The target is a putative bacterial gamma-glutamylcyclotransferase.

Target sequence: MSTSAAFSVSFFEEDGIWAVHPEGASLSLSEVLHGDAVFVSGKLMDPTFAYKVTGRYVPFAAAIAKGFARGERGSGKKKMPILERKRGGIVLGVLLLDVSENDLQKLDAFEQVPELRERVSIRVTVGARERPAYTFLLKR

Starting nanobody, numbered sequentially: QVQLQESGGGLVQAGGSLRLSCAASGNVSSPIIMGWYRQAPGKEREFVAAIYFFGETIYADSVKGRFTISRDNAKNTVYLQMNSLKPEDTAVYYCASTDNDYWGQGTQVTVSS

Structure prediction before any mutation:
Amino acid sequence: MSTSAAFSVSFFEEDGIWAVHPEGASLSLSEVLHGDAVFVSGKLMDPTFAYKVTGRYVPFAAAIAKGFARGERGSGKKKMPILERKRGGIVLGVLLLDVSENDLQKLDAFEQVPELRERVSIRVTVGARERPAYTFLLKR
Amino acid sequence: QVQLQESGGGLVQAGGSLRLSCAASGNVSSPIIMGWYRQAPGKEREFVAAIYFFGETIYADSVKGRFTISRDNAKNTVYLQMNSLKPEDTAVYYCASTDNDYWGQGTQVTVSS
């Protein structure tokens, strides 16, 4: 008996996209390009941590946010990573795919929306494509 | 706590090759993203290449086709093979891991014409 990996990959050759997803699940190209998606660049990039937050293994792909940089707020043990707009910047991260409304509610709670952060739409690069995606920024 | 140690930099003539290494130690968890950045004198640090834990790689346009990033997960080490080096590749090369919260001290690469 062979053991299957926890994740499989769907490859969308023309778009250059490798979507990583739970074995036995699949994503259509429409879900990858047009479904609700969340760009993350911190702890949520770890599939195990994302599972702890959402209760499921959310599919994902490598992604870039242009026009942003990583920053920090606070000091000492209270430092937290933040995502800041910066002309010419680039942040490497992960695009969480096929995000449900229930997933969004749990992600909002983890990111302390609306008290600390707001969920906003940004443009991200995934493979050869650009698409809108949610992310979380500190409130002004 | 993760510590990163770069090695492999040096002086090389244009058209030559170098291989950089970045060994990660300390934290038992494998970093999600490992990458290389570089900073030339008087310029801002710029992205060079990255590799994700699931194997996907990303390259800056200026190095595509000349540089190759790879990862040995058993050794927690990331490599940057730099071929067809040009004087404009001269810089201090920094290794960085997950969230860019951990940076090495850098290794100098000098490409002479």

Nothing here is measured: all structures and effects on binding are predictions.

## Trial 1: Tyr52Ser + Asn100Asp

Binder Tyr52, in CDR2, packs against target Ala62, Gly93 and Val94 and hydrogen-bonds to the backbone of Ala63 and Gly93. Asn100, in CDR3, contacts target Arg70. The pair leaves the nanobody a much weaker predicted binder, with no reliable pose. Serine is probably too short to replace tyrosine's contacts, though Asp100 may contribute.

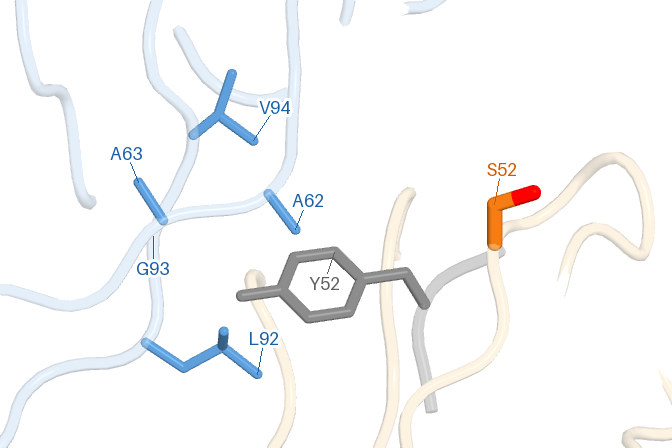
Tyr52Ser, old side chain gray and new orange, with target Ala62, Ala63, Leu92, Gly93 and Val94 in blue. In every panel, a dashed line is a polar contact in that particular model; only those that persist from model to model count as bonds in the text.

## Trial 2: Ile33Val + Glu56Ala

Ile33, in CDR1, rests on target Met45 and Leu92, and Glu56, in CDR2, on Ala62. This variant is predicted to bind more strongly than the starting design, and it becomes the baseline. Val33 only grazes its partners, Ala56 meets target Trp18, and binder Ala50 gains target Leu92, while binder Asn100 loses Arg70. Removing a charge from a nonpolar surface may help, but neither mutation is tested alone.

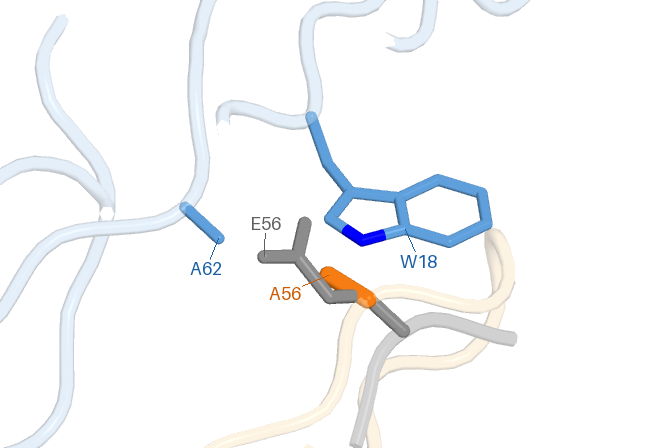
Glu56Ala with target Trp18 and Ala62.

## Trial 3: Tyr52Leu + Phe54Val + Asp101Arg

Tyr52 holds its target backbone bonds, nearby Phe54 covers target Trp18, Val20, Phe60 and Ala62, and Asp101 has no stable partner. With these mutations present, the binder's hold is expected to loosen sharply. No dependable pose emerges. Smaller aliphatic side chains likely cannot fill the space of the two rings, and leucine has no hydrogen-bonding group.

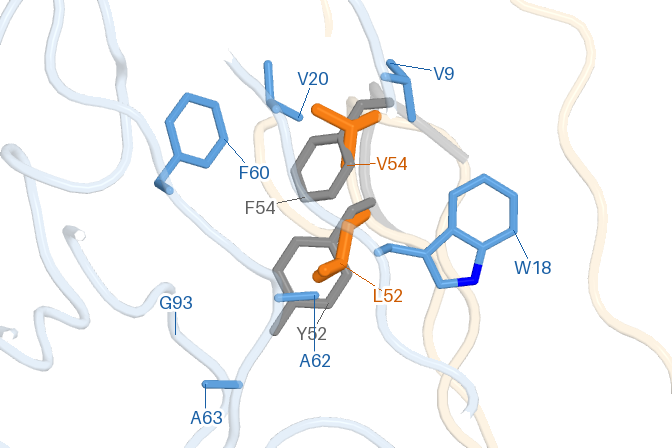
Tyr52Leu + Phe54Val laid onto the earlier pose, with target Trp18, Val20, Phe60, Ala62 and Gly93.

## Trial 4: Val33Ile + Tyr52Ser + Gly55Pro

Val33 brushes target Met45 and Leu92, Tyr52 lies against Ala62 and Gly93, and Gly55 skims Trp18. Applied to this binder, the set is predicted to be highly detrimental, and the pose becomes uncertain. The starting design tolerates Ile33, so suspicion falls on losing the tyrosine or on proline constraining CDR2.

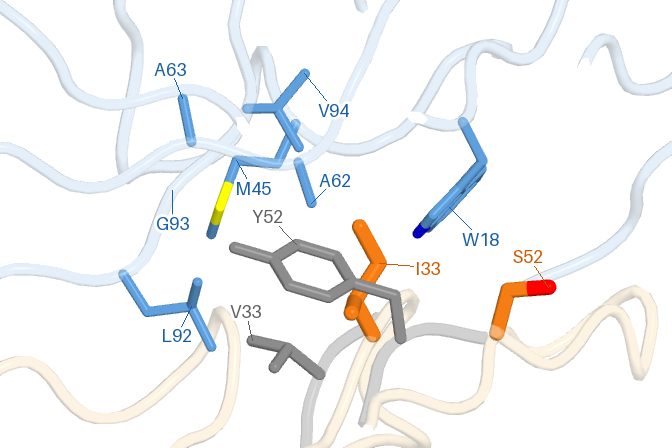
Tyr52Ser + Val33Ile with target Met45, Ala62, Leu92 and Gly93.

## Trial 5: Phe53Met + Phe54Leu + Gly55Ile

These CDR2 neighbors touch target Pro47, the Trp18/Val20/Phe60/Ala62 patch and, faintly, Trp18, respectively. Predicted binding with all three changed: far below the baseline. The pose shifts, Met53 has no lasting contact, Leu54 only grazes target Val9, Val20 and Phe60, and Ile55 still skims Trp18. Binder Val33 and Phe47 gain packing, which apparently cannot offset the thinner CDR2 interface.

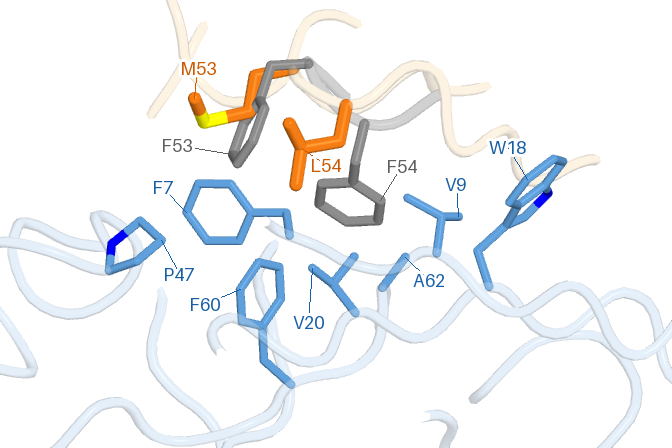
Phe54Leu + Phe53Met with target Val9, Val20, Pro47 and Phe60.

## Trial 6: Phe54Leu + Ala56Trp + Thr98Gln

Phe54 fills its hydrophobic patch, Ala56 sits on target Trp18, and Thr98, in CDR3, lightly touches Arg70 and Leu92. The mutations leave a much weaker binder in the model. Leu54 contacts target Val9 and Trp18, Trp56 reaches Ala62, Ala63 and Gly127, and Gln98 meets Met45. Contacts with target Asp46, Pro47 and Val94 disappear. Added bulk nearby does not seem to replace the ring at 54.

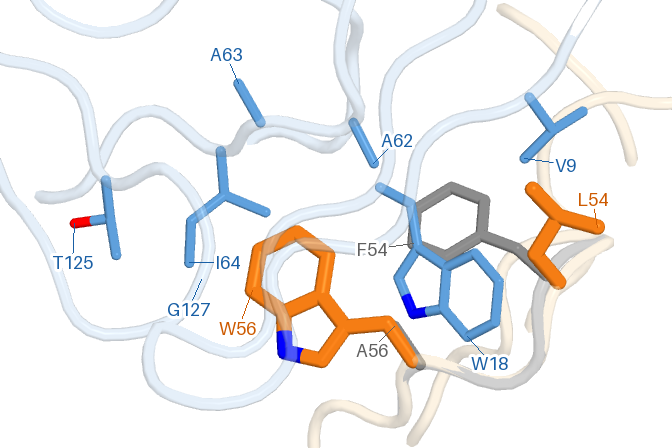
Phe54Leu + Ala56Trp, the old binder laid onto the new pose, with target Val9, Trp18, Ala62, Ala63 and Gly127.

## Trial 7: Tyr52His + Phe54Tyr + Asp101Tyr

Tyr52 bonds to the target backbone, Phe54 lies against Val20 and Phe60, and Asp101 lacks a regular contact. The variant is expected to bind far more weakly than the baseline, and it has no credible pose. Aromaticity alone seems insufficient: histidine has less reach, and Tyr54 would bring a hydroxyl into nonpolar surroundings.

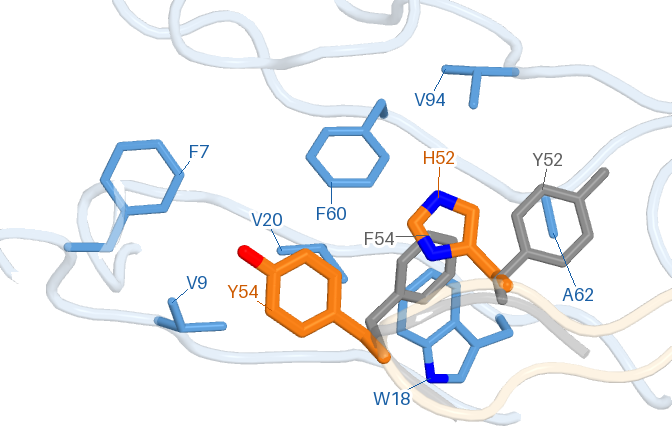
Tyr52His + Phe54Tyr with target Trp18, Val20, Phe60, Ala62 and Val94.

## Trial 8: Ala50Ser + Tyr52Trp + Asp99Asn

Ala50 packs against target Leu92, Tyr52 bonds to Ala63 and Gly93, and Asp99 brushes Ser41 and Arg70. Provided all three mutations are present, the modelled grip loosens. Ser50 keeps Leu92, and Asn99 grazes target Gly42 and Met45. Trp52 packs on target Ala62, Leu92 and Gly93 and retains the Gly93 bond but not the Ala63 one. That partial mimicry may explain why the loss is milder than with earlier replacements at 52.

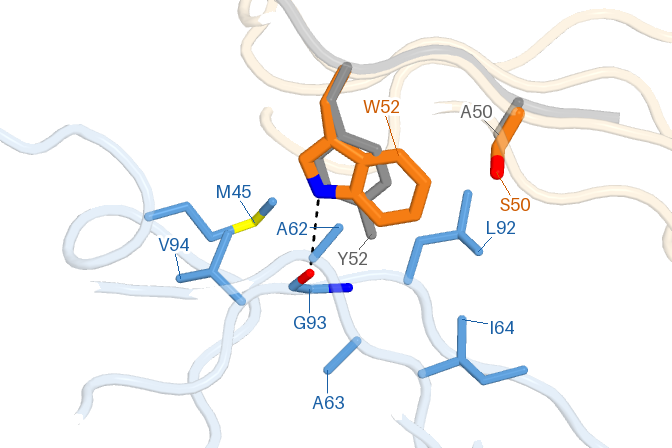
Tyr52Trp + Ala50Ser with target Ala62, Ala63, Leu92 and Gly93.

## Trial 9: Tyr52Ala + Phe53Leu + Phe54Gln

These three rings contact target Gly93, Pro47 and Phe60, respectively, among others. Replacing them is predicted to be very damaging to binding. No trustworthy pose remains, plausibly because alanine removes the bonds at 52 while polar glutamine suits the hydrophobic patch poorly.

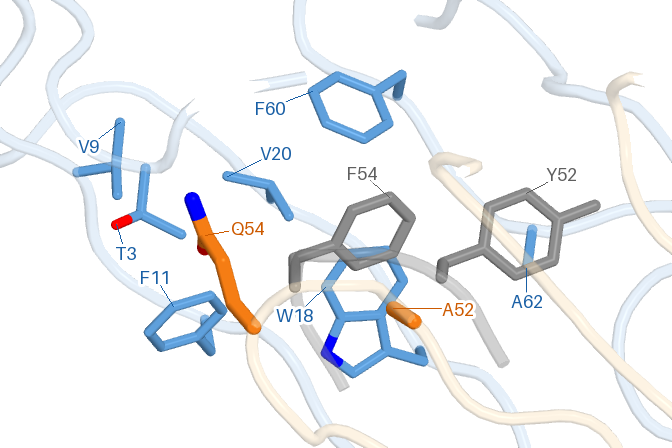
Phe54Gln + Tyr52Ala with target Trp18, Val20, Phe60 and Ala62.

## Trial 10: Gly55Asp + Ile58Leu

Gly55 skims target Trp18, and Ile58, in CDR2, packs against Ile64. Computed binding with this pair: about level with the baseline, which stays. Both new residues keep those contacts, binder Phe47 gains target Ile90, and binder Thr98 gains a backbone hydrogen bond with target Arg70. Position 55 is probably peripheral enough to take a charge, while leucine preserves the hydrophobic character of 58.

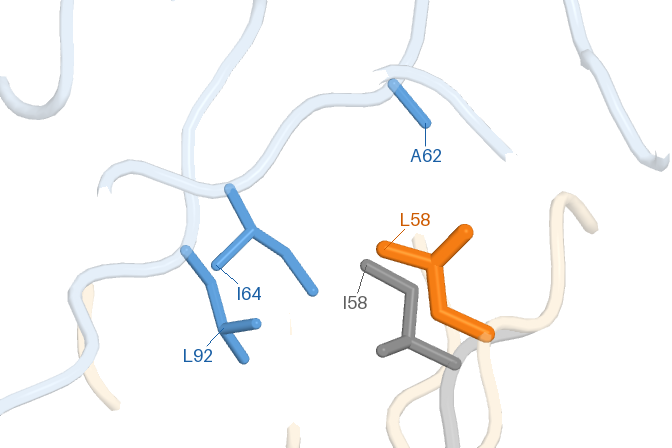
Ile58Leu with target Ala62, Ile64 and Leu92.

## Trial 11: Ile32Thr + Tyr52His + Phe54Trp

Ile32, in CDR1, contacts target Met45 and Asp46, while Tyr52 and Phe54 flank target Ala62. The changes leave a far weaker predicted binder. In a shifted pose, Thr32 keeps only target Met45, His52 only Val94, and Trp54 only Phe60. The backbone bonds at 52 are gone, and tryptophan may be too large for phenylalanine's site.

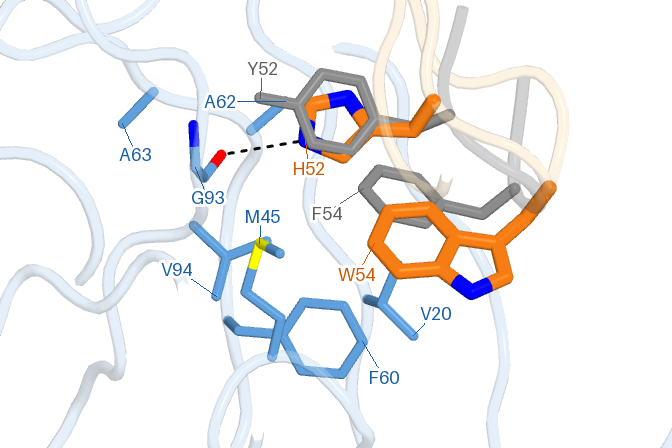
Phe54Trp + Tyr52His with target Val20, Phe60, Ala62, Gly93 and Val94.

## Trial 12: Phe54Ile + Thr98Phe

Phe54 spans target Trp18, Val20, Phe60 and Ala62, and Thr98 just reaches Arg70 and Leu92. The variant is predicted to bind more weakly than the baseline. Phe98 packs on target Leu92, while Ile54 contacts Val9, Trp18 and Val20 but misses Phe60 and Ala62. Shape appears to matter at 54 as well as hydrophobicity.

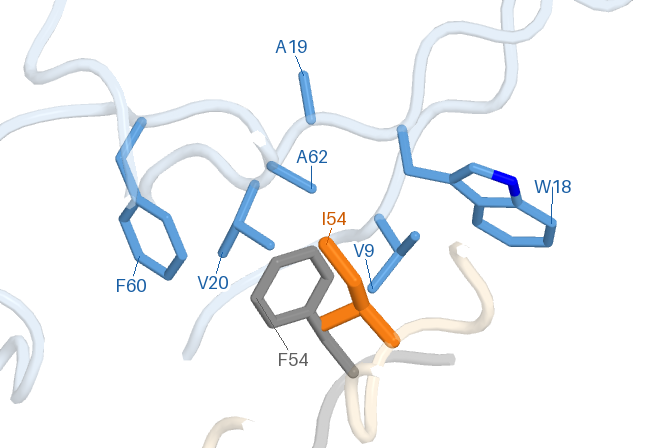
Phe54Ile with target Val9, Trp18, Val20, Phe60 and Ala62.

## Trial 13: Phe53Asn + Ile58Val + Asp99Asn

Phe53 rests on target Pro47, Ile58 on Ile64, and Asp99 brushes Ser41 and Arg70. With these mutations in place, the hold is predicted to tighten, and all three enter the baseline. Val58 touches both target Ile64 and Leu92, Asn99 grazes Met45, and Asn53 has no settled partner. Binder Tyr52 loses target Val94. The ring at 53 looks dispensable, but the contacts do not clearly explain the gain.

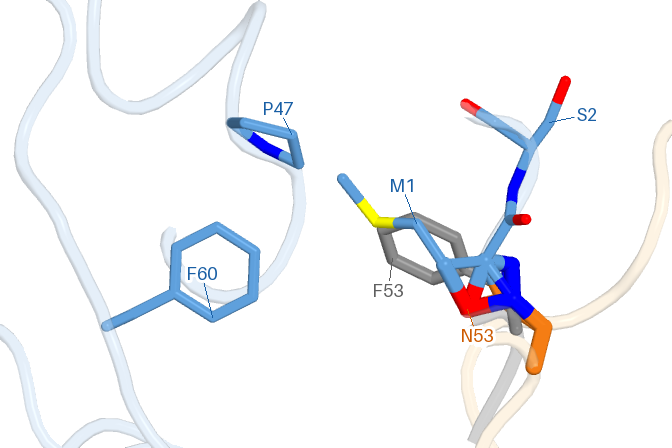
Phe53Asn with target Met1, Ser2, Pro47 and Phe60.

## Trial 14: Val33Ile + Tyr52His + Gly55Ser

Val33 lightly touches target Met45 and Leu92, Tyr52 still bonds to Ala63 and Gly93, and Gly55 skims Trp18. On this baseline, the set is predicted to be severely detrimental, with no reliable pose. Since Ile33 and a side chain at 55 are each tolerated elsewhere, histidine is the likeliest cause.

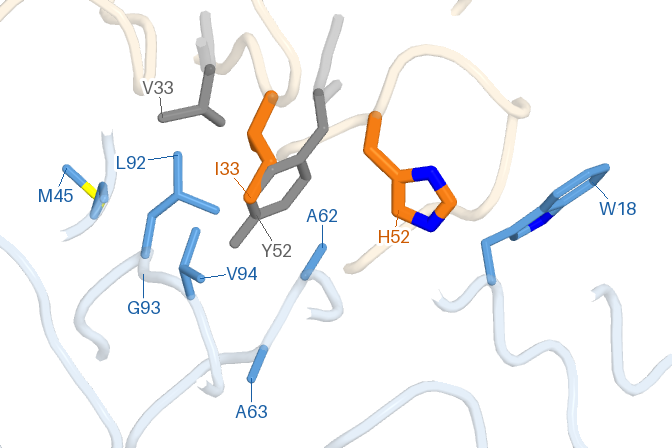
Tyr52His + Val33Ile with target Met45, Ala63, Leu92 and Gly93.

## Trial 15: Pro31Ile + Thr98Ile + Asp101Gly

Pro31, in CDR1, has no consistent contact, Thr98 now packs on target Leu92, and Asp101 grazes Arg70. Expected binding with the three mutations: up on the baseline, so they are carried forward. Ile98 keeps Leu92 and makes a backbone hydrogen bond with Arg70, and binder Tyr52 also gains target Leu92. Ile31 and Gly101 make no lasting contacts. More hydrophobic packing around Leu92 is a plausible reason, though changes in loop flexibility could contribute.

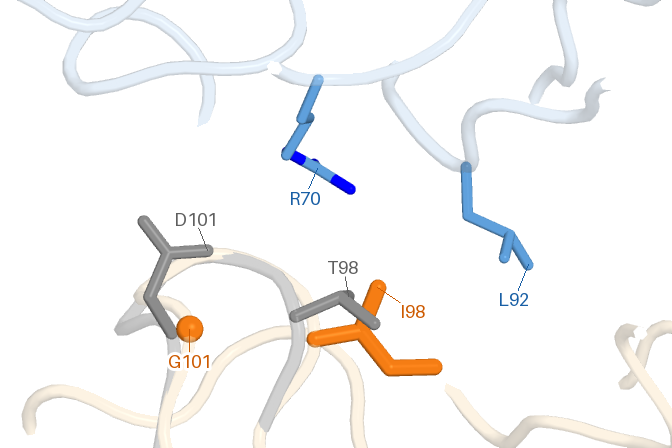
Thr98Ile + Asp101Gly with target Arg70 and Leu92.

## Trial 16: Ile32Val + Val33Glu

Ile32 contacts target Met45 and Asp46, and Val33 now packs against Leu92. The pair leaves the nanobody a weaker predicted binder. Val32 keeps both partners, but Glu33 only grazes target Met45 and Leu92. A carboxylate beside those nonpolar residues is probably costly, even with a new salt bridge from binder Glu44 to target Lys86.

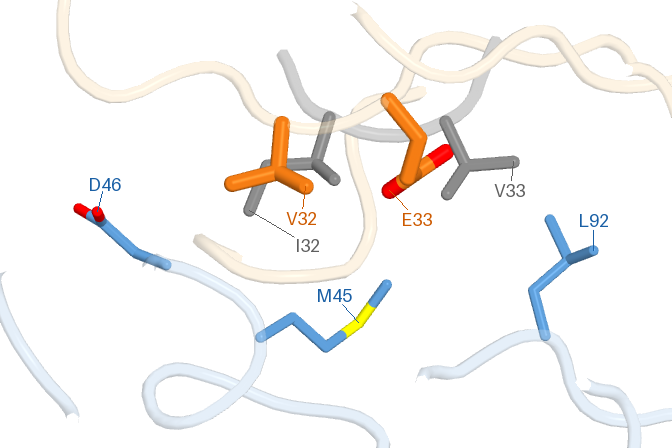
Ile32Val + Val33Glu with target Met45, Asp46 and Leu92.

## Trial 17: Ile32Phe + Phe54Asn

Ile32 sits on target Met45 and Asp46, and Phe54 now reaches Met1 as well as its usual patch. This variant is expected to bind much more weakly than the baseline, and its pose is unresolved. Small, polar asparagine likely leaves the patch unfilled, and Phe32 may add crowding.

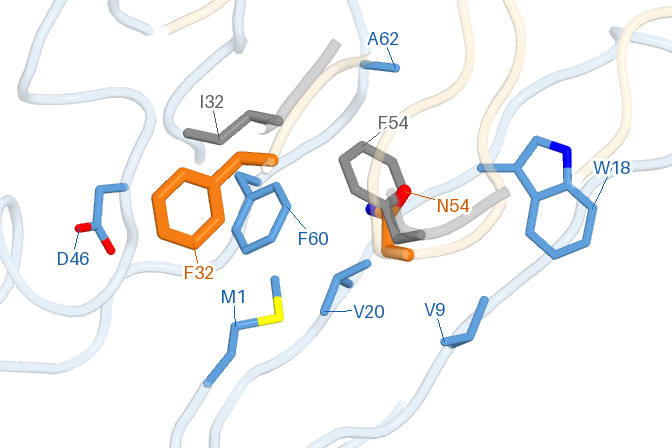
Phe54Asn + Ile32Phe with target Trp18, Val20, Asp46, Phe60 and Ala62.

## Trial 18: Ile31Tyr + Asn53Gly + Ala56Arg

Ile31 has no stable partner, Asn53 brushes target Met1, and Ala56 packs on Trp18. Given these mutations, the hold is predicted to loosen drastically. Without a dependable pose the cause is unclear, but a long, charged arginine may fit badly at 56, and glycine could make CDR2 too flexible.

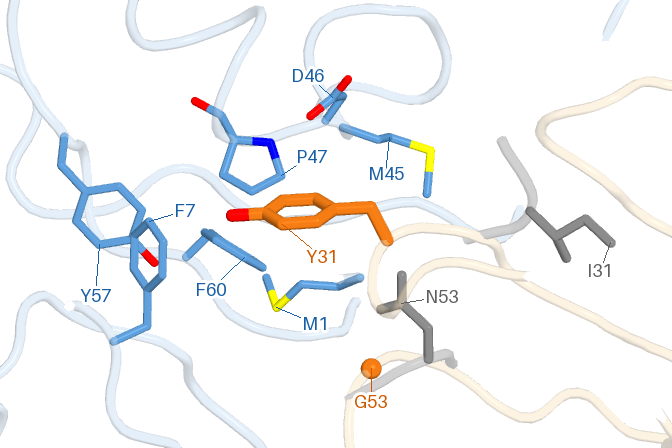
Ile31Tyr + Asn53Gly laid onto the earlier pose, with target Met1, Met45, Pro47 and Phe60.

## What the predictions favor

The best design comes from trial 15 and carries Pro31Ile + Ile33Val + Phe53Asn + Glu56Ala + Ile58Val + Thr98Ile + Asp99Asn + Asp101Gly. It is predicted to bind far better than the starting nanobody, with a confidently modelled interface.

Final sequence: QVQLQESGGGLVQAGGSLRLSCAASGNVSSIIVMGWYRQAPGKEREFVAAIYNFGATVYADSVKGRFTISRDNAKNTVYLQMNSLKPEDTAVYYCASINNGYWGQGTQVTVSS

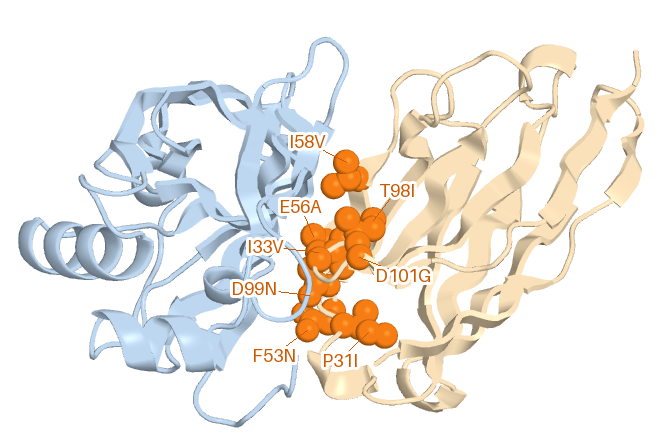
The final complex, target pale blue and binder pale orange, with side chains that differ from the start as orange spheres.

The predictions favor two specific CDR2 rings against the target's strands: Tyr52, bonded to the backbone of target Ala63 and Gly93, and Phe54, on target Trp18, Val20, Phe60 and Ala62. Every variant replacing either fares worse, although each also carries other mutations.

Around them, the preference is for nonpolar side chains. Binder Val33, Phe47, Ala50, Val58 and Ile98 gather on target Leu92, with Phe47 also reaching Ile90, Val58 reaching Ile64, and Ile98 bonding through the backbone with Arg70. Binder Ile32 and Asn99 cover target Met45, and a small Ala56 suits target Trp18. Binder positions 53 and 55 can take polar residues. The predictions argue against a charge at 33, bulky or charged residues at 56, and giving up either ring for contacts elsewhere.